# Mutating a nanobody against a Cytophagia sorting-domain protein

The target is a secretion system C-terminal sorting domain-containing protein from Cytophagia.

Target sequence: MFAAFSVSAQTQALANRTSTDPNEKLKVEIFPNPTSDFLNIDLSNLNLKKPQLEIRSIIGTKMAVNVEDNGPKKYKVDVQSFPRGYYLVLVRDDRSKFQQTVRFSKK

Starting nanobody, numbered sequentially along the chain: QVQLVESGGGLVQAGGSLRLSCAVSGRTFSKLVEGWFRQAPGKEREFVAGIYVKFGVEYVADSAKGRFTISRDNAKNSVYLQMDSLKPEDTALYYCAARTPGEDVDDDSADSYHYWGQGTQVTVSS

Computed backbone of the complex, before any changes:
Amino acid sequence: MFAAFSVSAQTQALANRTSTDPNEKLKVEIFPNPTSDFLNIDLSNLNLKKPQLEIRSIIGTKMAVNVEDNGPKKYKVDVQSFPRGYYLVLVRDDRSKFQQTVRFSKK
Amino acid sequence: QVQLVESGGGLVQAGGSLRLSCAVSGRTFSKLVEGWFRQAPGKEREFVAGIYVKFGVEYVADSAKGRFTISRDNAKNSVYLQMDSLKPEDTALYYCAARTPGEDVDDDSADSYHYWGQGTQVTVSS
Repeated sequence: MFAAFSVSAQTQALANRTSTDPNEKLKVEIFPNPTSDFLNIDLSNLNLKKPQLEIRSIIGTKMAVNVEDNGPKKYKVDVQSFPRGYYLVLVRDDRSKFQQTVRFSKK
Repeated sequence: QVQLVESGGGLVQAGGSLRLSCAVSGRTFSKLVEGWFRQAPGKEREFVAGIYVKFGVEYVADSAKGRFTISRDNAKNSVYLQMDSLKPEDTALYYCAARTPGEDVDDDSADSYHYWGQGTQVTVSS
């Protein structure tokens, strides 16, 4: 209910947010969820050119994080210092007109 | 469609080890998230460990950290749960489960998994 990016309407027909679309849209994948230490982000099913990633708290505050590039289209985020709660992974690529937000839980 | 067959359960003394196997039918193995769950009599099904097969990224529940290891063998379409330093509290029916990747799922929740094996019994005697 943090509507910052969770407007149900989507630009890339696909992209907007709740990516679990019955049309089998391409999706940002994360693992594990919930997580305590690290979050892995897999973009390899997406045809992205120059993706940009942000992590924000559920209320929209941008988190200062170290995002490790961990192979082709695979990223690892250290969340060990995050307070317990819900967070958002924002993936944007202006070149492919892609934007997607995925929620995860820090425990 | 995915079918899962567990094996490797049995009776073992406390402090001992067992290795559970989950054989996965079908060519979608590398696209799965695999999980191991267990259920002791009178208790709810509990997450033990999971693996994102595509990248080999594993995670283990707190109750099993340091004792249990999950791994994969892509050539055999199989996932393994190595259980060391077993305790009587580990006695349970162990299930292999699988789901396809997707957002807004809880990897430690049984409700997030679509495919289930029939279970293999692990009994740890004191």

All structures and outcomes here are computational predictions, not measurements.

1. The first mutant combines F55Y with P101H, and predicted binding drops. In the template, F55 of CDR2 rests against target D42 and K74, and P101 of CDR3 against target E29. The mutant cannot be placed reliably, so the effects of the added hydroxyl and imidazole are unresolved. The template stays.

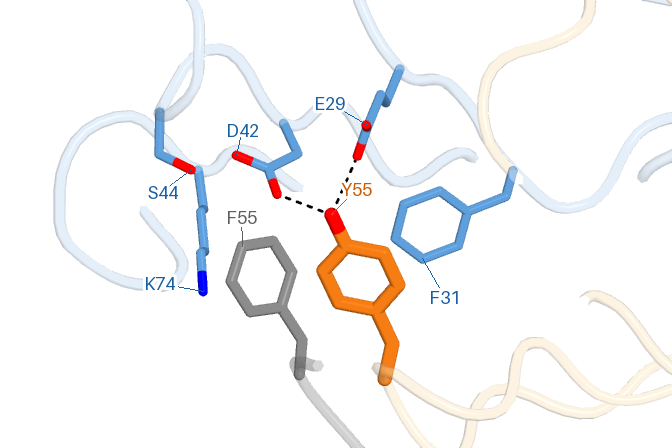
F55Y near target D42 and K74, with the old side chain gray, the new one orange and target residues blue. These views use one predicted model apiece and draw its polar contacts as dashes; the discussion ignores those that don't recur across predictions.

2. For E103L with D106E, both in CDR3, the prediction is much weaker binding. Template E103 lies against target V102, while D106 only grazes target N33 and P34. Leucine might seem a natural partner for valine, but no dependable pose emerges to explain the loss.

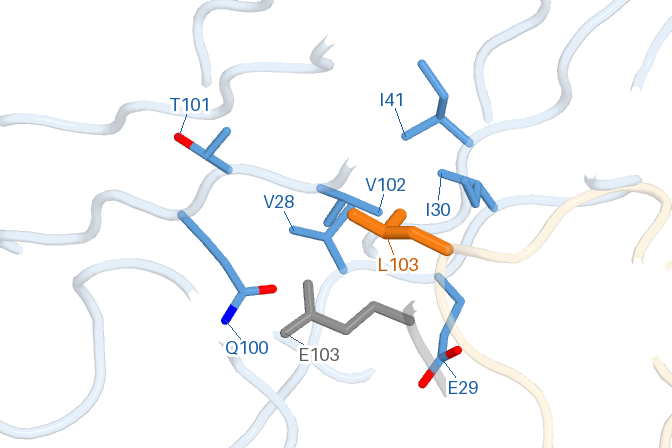
E103L on the template's pose, near target E29 and V102.

3. Mutant V57W/D107V is predicted to bind far more tightly than the template. In CDR2, V57 touches target F31 and N40; tryptophan keeps these and extends to I41, D42 and K74. In CDR3, valine gives up the aspartate's hydrogen bond to the target N33 backbone but retains the backbone-to-backbone bond, packing on F31, P32 and N33. Binder D108 also gains a salt bridge to target K107. Broader nonpolar coverage around F31 plausibly explains the gain, although neither mutation is isolated. This mutant becomes the template.

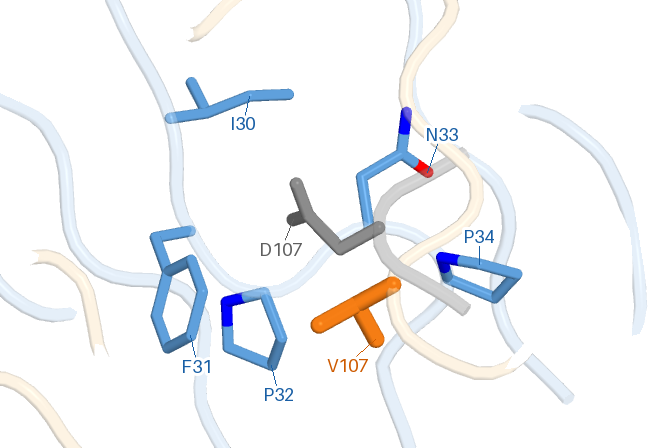
D107V beside target F31, P32 and N33.

4. With Y52L and F55D in CDR2, modelled binding falls sharply. Template Y52 lies against target E29, F31 and D42 and hydrogen-bonds to D42. The mutant's pose is uncertain, but leucine cannot supply that bond, and aspartate at 55 would bring a like charge close to target D42.

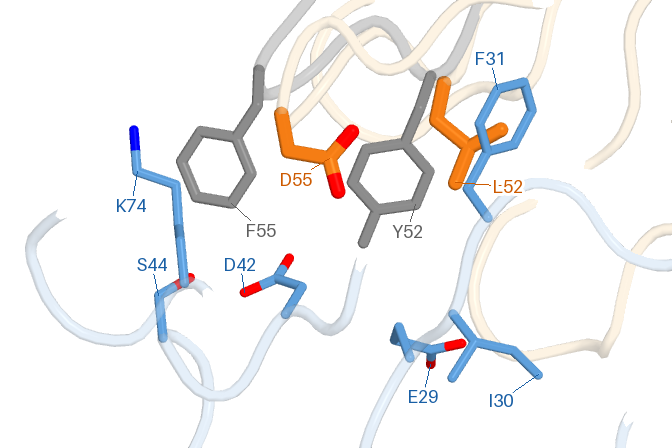
Y52L and F55D on the template's pose, near target E29, F31, D42 and K74.

5. The call for V33P with Y59Q is a steep fall in predicted binding. V33 of CDR1 and Y59 of CDR2 both lean on target F31, and Y59 also meets P32. No trustworthy pose results. Proline may distort the binder's backbone, while glutamine lacks a ring to lay against these nonpolar residues.

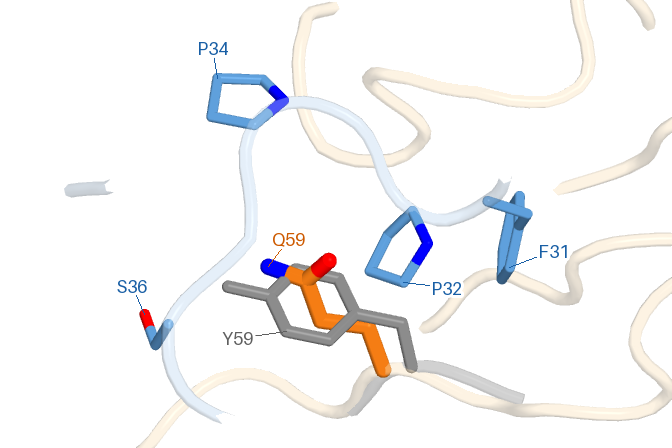
Y59Q on the template's pose, near target F31 and P32.

6. Mutant Y52N/D108Y is expected to bind far more weakly. Asparagine can form hydrogen bonds but may be too short to reach target D42 as Y52 does, and tyrosine at 108 cannot form the salt bridge to target K107. Without a reliable pose, both explanations remain tentative.

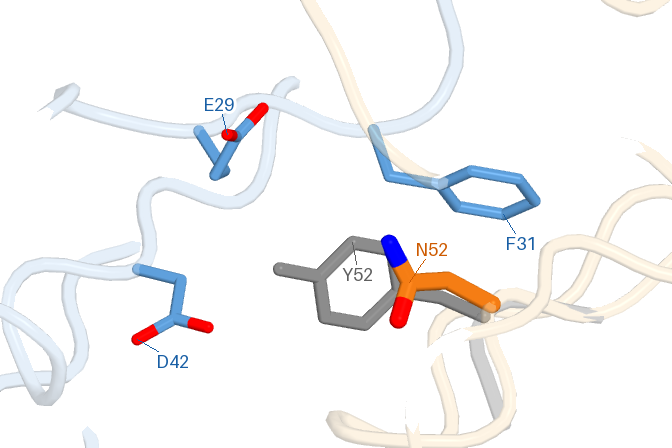
Y52N on the template's pose, near target E29, F31 and D42.

7. With V105K and D108L in CDR3, modelled binding holds steady. Residue 105 only brushes target N33 as either valine or lysine. L108 trades the salt bridge for packing on target P34 and K107, and binder D104 gains a salt bridge to target R103. The bridge at 108 thus appears replaceable, at least with such compensation. The template is retained.

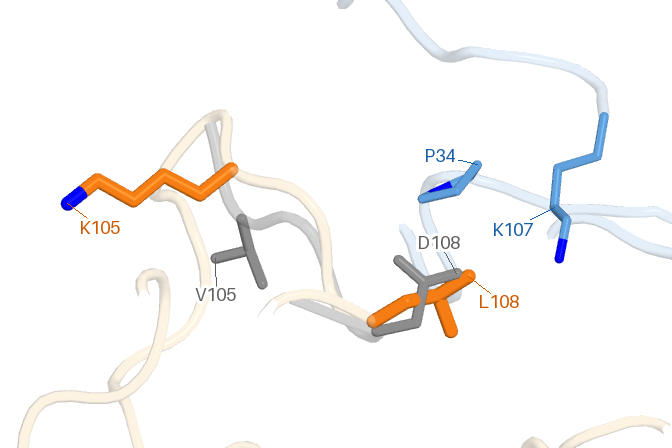
D108L and V105K, with the template laid onto the mutant's pose, near target P34 and K107.

8. For W57L with E58W, the prediction is much weaker binding. Template W57 spans the target's strands from F31 to K74, whereas its CDR2 neighbour E58 scarcely meets F31. The mutant has no settled pose, but leucine probably covers too little surface, and a tryptophan one position along evidently does not rescue it.

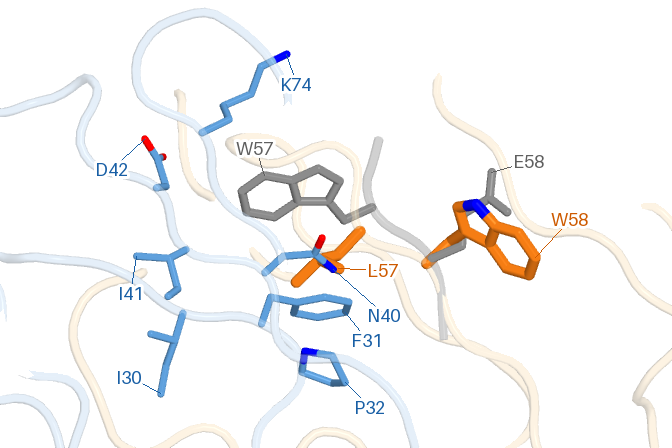
W57L and E58W on the template's pose, near target F31, N40, D42 and K74.

9. Mutant P101H/D106M is predicted to bind more tightly than the template. Histidine packs against target E29, which proline now barely reaches. Methionine keeps the aspartate's contact with target P34 and adds N33, suggesting that a flexible, uncharged side chain suits this loop. P101H also appeared in the first, unfavorable mutant, so its own contribution is unclear. Both CDR3 mutations enter the template.

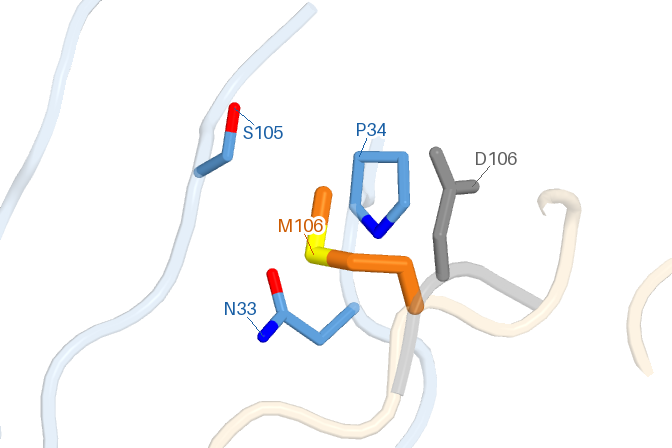
D106M beside target N33 and P34.

10. With Y52L and Y59W, predicted binding drops steeply. Y52L again removes the hydroxyl available to target D42. Template Y59 now hydrogen-bonds to target K107 besides resting on F31 and P32, and a bulkier indole may not preserve this arrangement. The mutant's placement is too uncertain to tell.

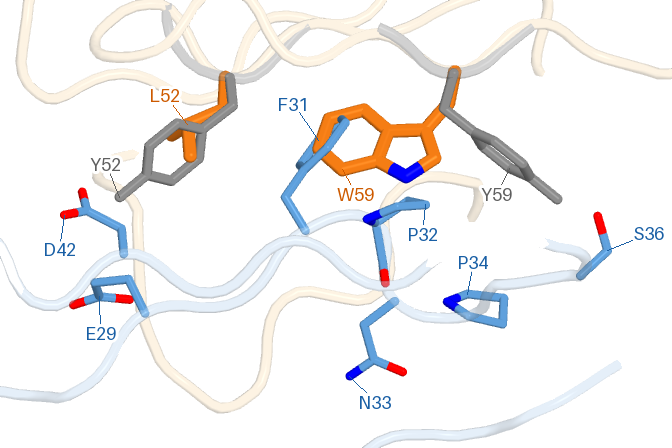
Y59W and Y52L on the template's pose, near target F31, P32 and D42.

11. The call for W57Y with E58Q is weaker predicted binding. Y57 meets target F31 and P32 but loses N40, I41, D42 and K74, while Q58 makes no lasting contact. The nanobody shifts: its Y52 leaves target E29 and D42 for P32 and the N33 backbone, and its K54 pairs with E29. A smaller aromatic ring seems insufficient to hold the original position.

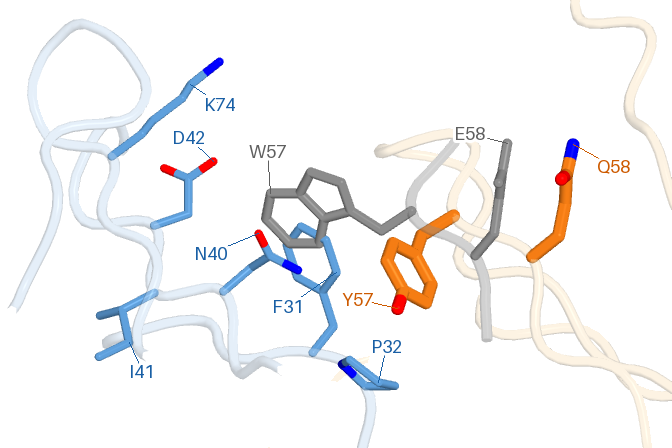
W57Y and E58Q near target F31, P32, N40 and D42.

12. Mutant G102E/E103D is expected to be a far weaker binder. The backbone hydrogen bond from binder G102 to target E29 disappears, and shortening E103 breaks its salt bridge with target K27. Binder Y52 and K54 also turn from target D42 to E29. Glycine's compactness and glutamate's reach may both matter along this part of CDR3.

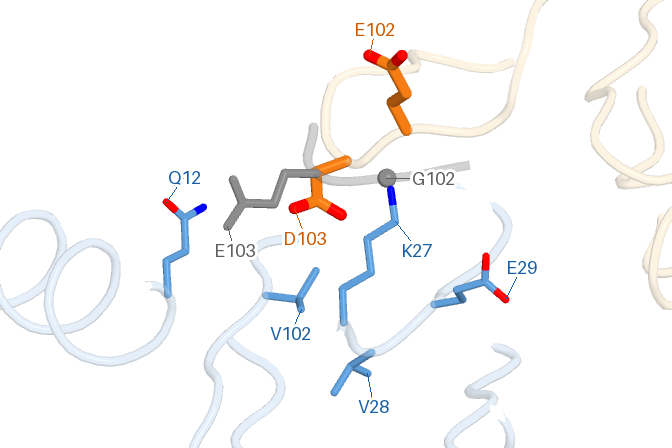
E103D and G102E near target K27, V28 and E29.

13. With Y52T and E103D, modelled binding falls sharply. No credible pose is obtained, but both side chains become shorter. Threonine probably cannot span target E29, F31 and D42, and aspartate may again fall short of target K27.

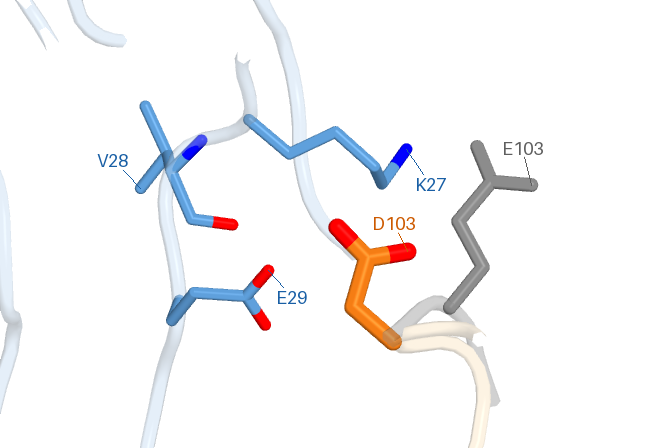
E103D on the template's pose, near target K27, V28 and E29.

14. For K54S with W57L, the prediction is much weaker binding. Template K54, in CDR2, forms a salt bridge with target D42 and hydrogen bonds to S44 and N45 in the adjoining loop. Serine lacks its charge and length, and leucine again lacks tryptophan's breadth. These are chemical inferences, since the pose is unresolved.

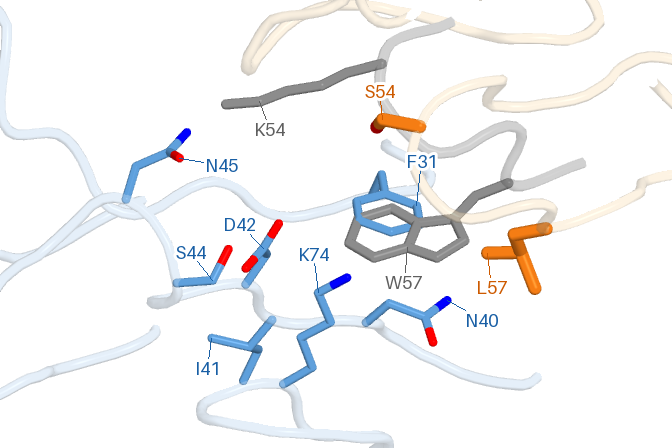
W57L and K54S near target F31, D42, S44 and N45.

15. Mutant M106Y/V107I is expected to bind far less tightly. Template M106 rests on target N33 and P34, while V107 lies against F31 and pairs its backbone with N33. Larger side chains might crowd this close approach, though no reliable pose confirms a clash.

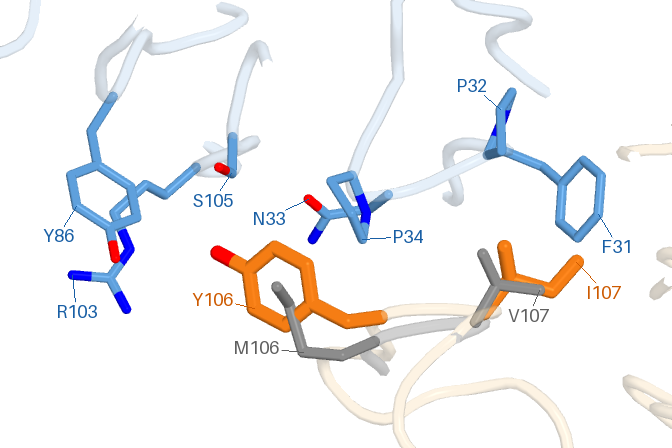
M106Y and V107I on the template's pose, near target F31, N33 and P34.

16. With K54R and F55Y, predicted binding drops steeply. Arginine keeps the positive charge yet loses lysine's bonds to target D42, S44 and N45, only grazing N45. Y55 retains the ring's packing and adds a hydrogen bond to D42. Binder Y52 gains a bond to target E29, while G102 loses its own. The new bonds apparently cannot replace the lysine network, which suggests that geometry matters as well as charge.

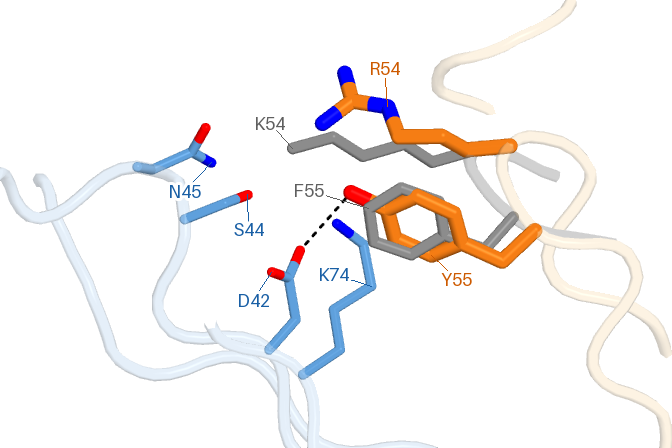
F55Y and K54R near target D42, S44, N45 and K74.

17. The call for F55S with G102P is a large loss of predicted binding. Serine removes the ring lying on target D42 and K74, and proline, which lacks a backbone NH, could disrupt the bond from binder 102 to target E29. An uncertain pose leaves both possibilities open.

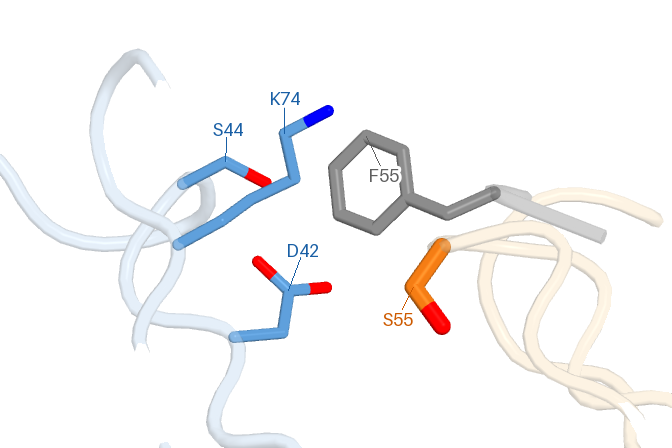
F55S on the template's pose, near target D42, S44 and K74.

18. Mutant W57S/Y59M is expected to bind much more weakly. S57 retains only target F31, and M59 moves to P34, abandoning F31, P32 and the hydrogen bond to K107. The nanobody slides, with its K54 and F55 settling on target E29 and its Y52 leaving E29 and D42. As with W57Y/E58Q, the shift suggests that tryptophan anchors CDR2.

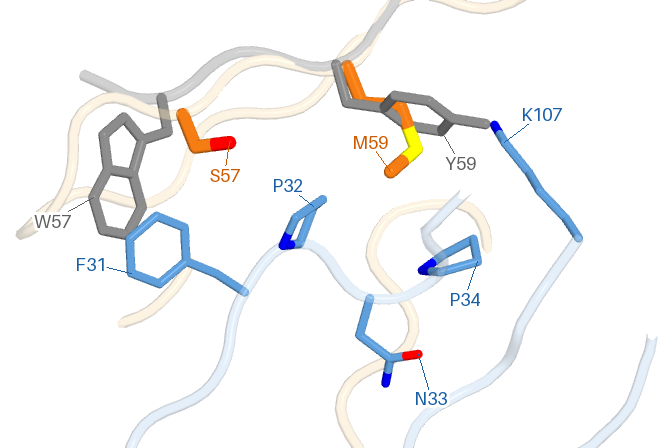
W57S and Y59M, with the template laid onto the mutant's pose, near target F31, P32, P34 and K107.

19. With Y52A and V107I, modelled binding falls sharply. Alanine removes the ring and hydroxyl facing target E29, F31 and D42, and isoleucine again adds bulk beside F31. No dependable pose results, and either mutation could be responsible.

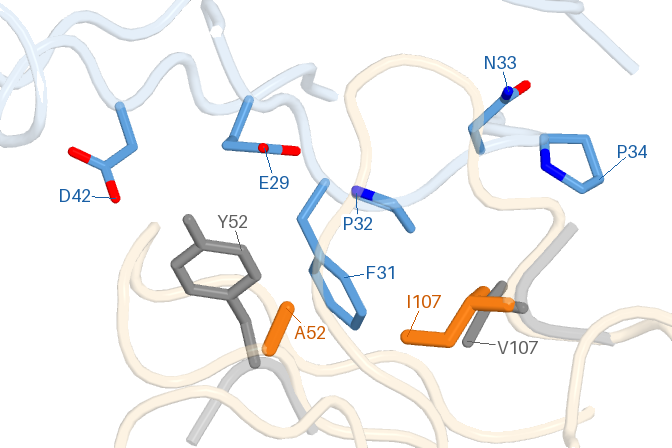
V107I and Y52A on the template's pose, near target E29, F31, N33 and D42.

The best design is the template established by mutant 9, carrying V57W, P101H, D106M and D107V. Its interface is modelled with confidence, and it is predicted to bind far more tightly than the starting nanobody.

Final sequence: QVQLVESGGGLVQAGGSLRLSCAVSGRTFSKLVEGWFRQAPGKEREFVAGIYVKFGWEYVADSAKGRFTISRDNAKNSVYLQMDSLKPEDTALYYCAARTHGEDVMVDSADSYHYWGQGTQVTVSS

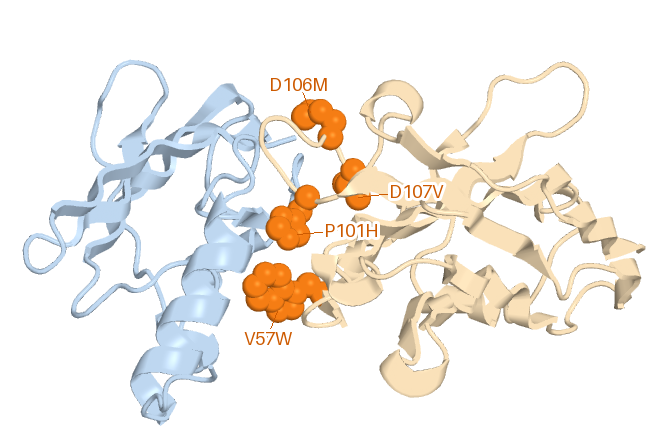
The final complex, with the target pale blue, the binder pale orange and side chains differing from the start as orange spheres.

The predictions favor a binder that covers target F31 and the neighbouring strand with aromatic CDR2 side chains: a broad W57, Y59 toward P32 and K107, and F55 against D42 and K74. Around target D42, they favor the hydroxyl of binder Y52 and the charged tip of K54, which also reaches S44 and N45.

In CDR3, the favored residues are a compact V107 and a flexible M106 along the target's F31–P34 stretch, with backbone pairing to N33. Binder H101 and G102 meet target E29, and E103 has the length to reach K27. Binder positions 105 and 108 appear more tolerant.

Because every mutation was paired with another, individual preferences remain inferences. With that limit, the predictions argue against replacing Y52, shrinking W57, enlarging V107, shortening E103 or giving up K54, F55, Y59 or G102, even where the substitute looks chemically conservative.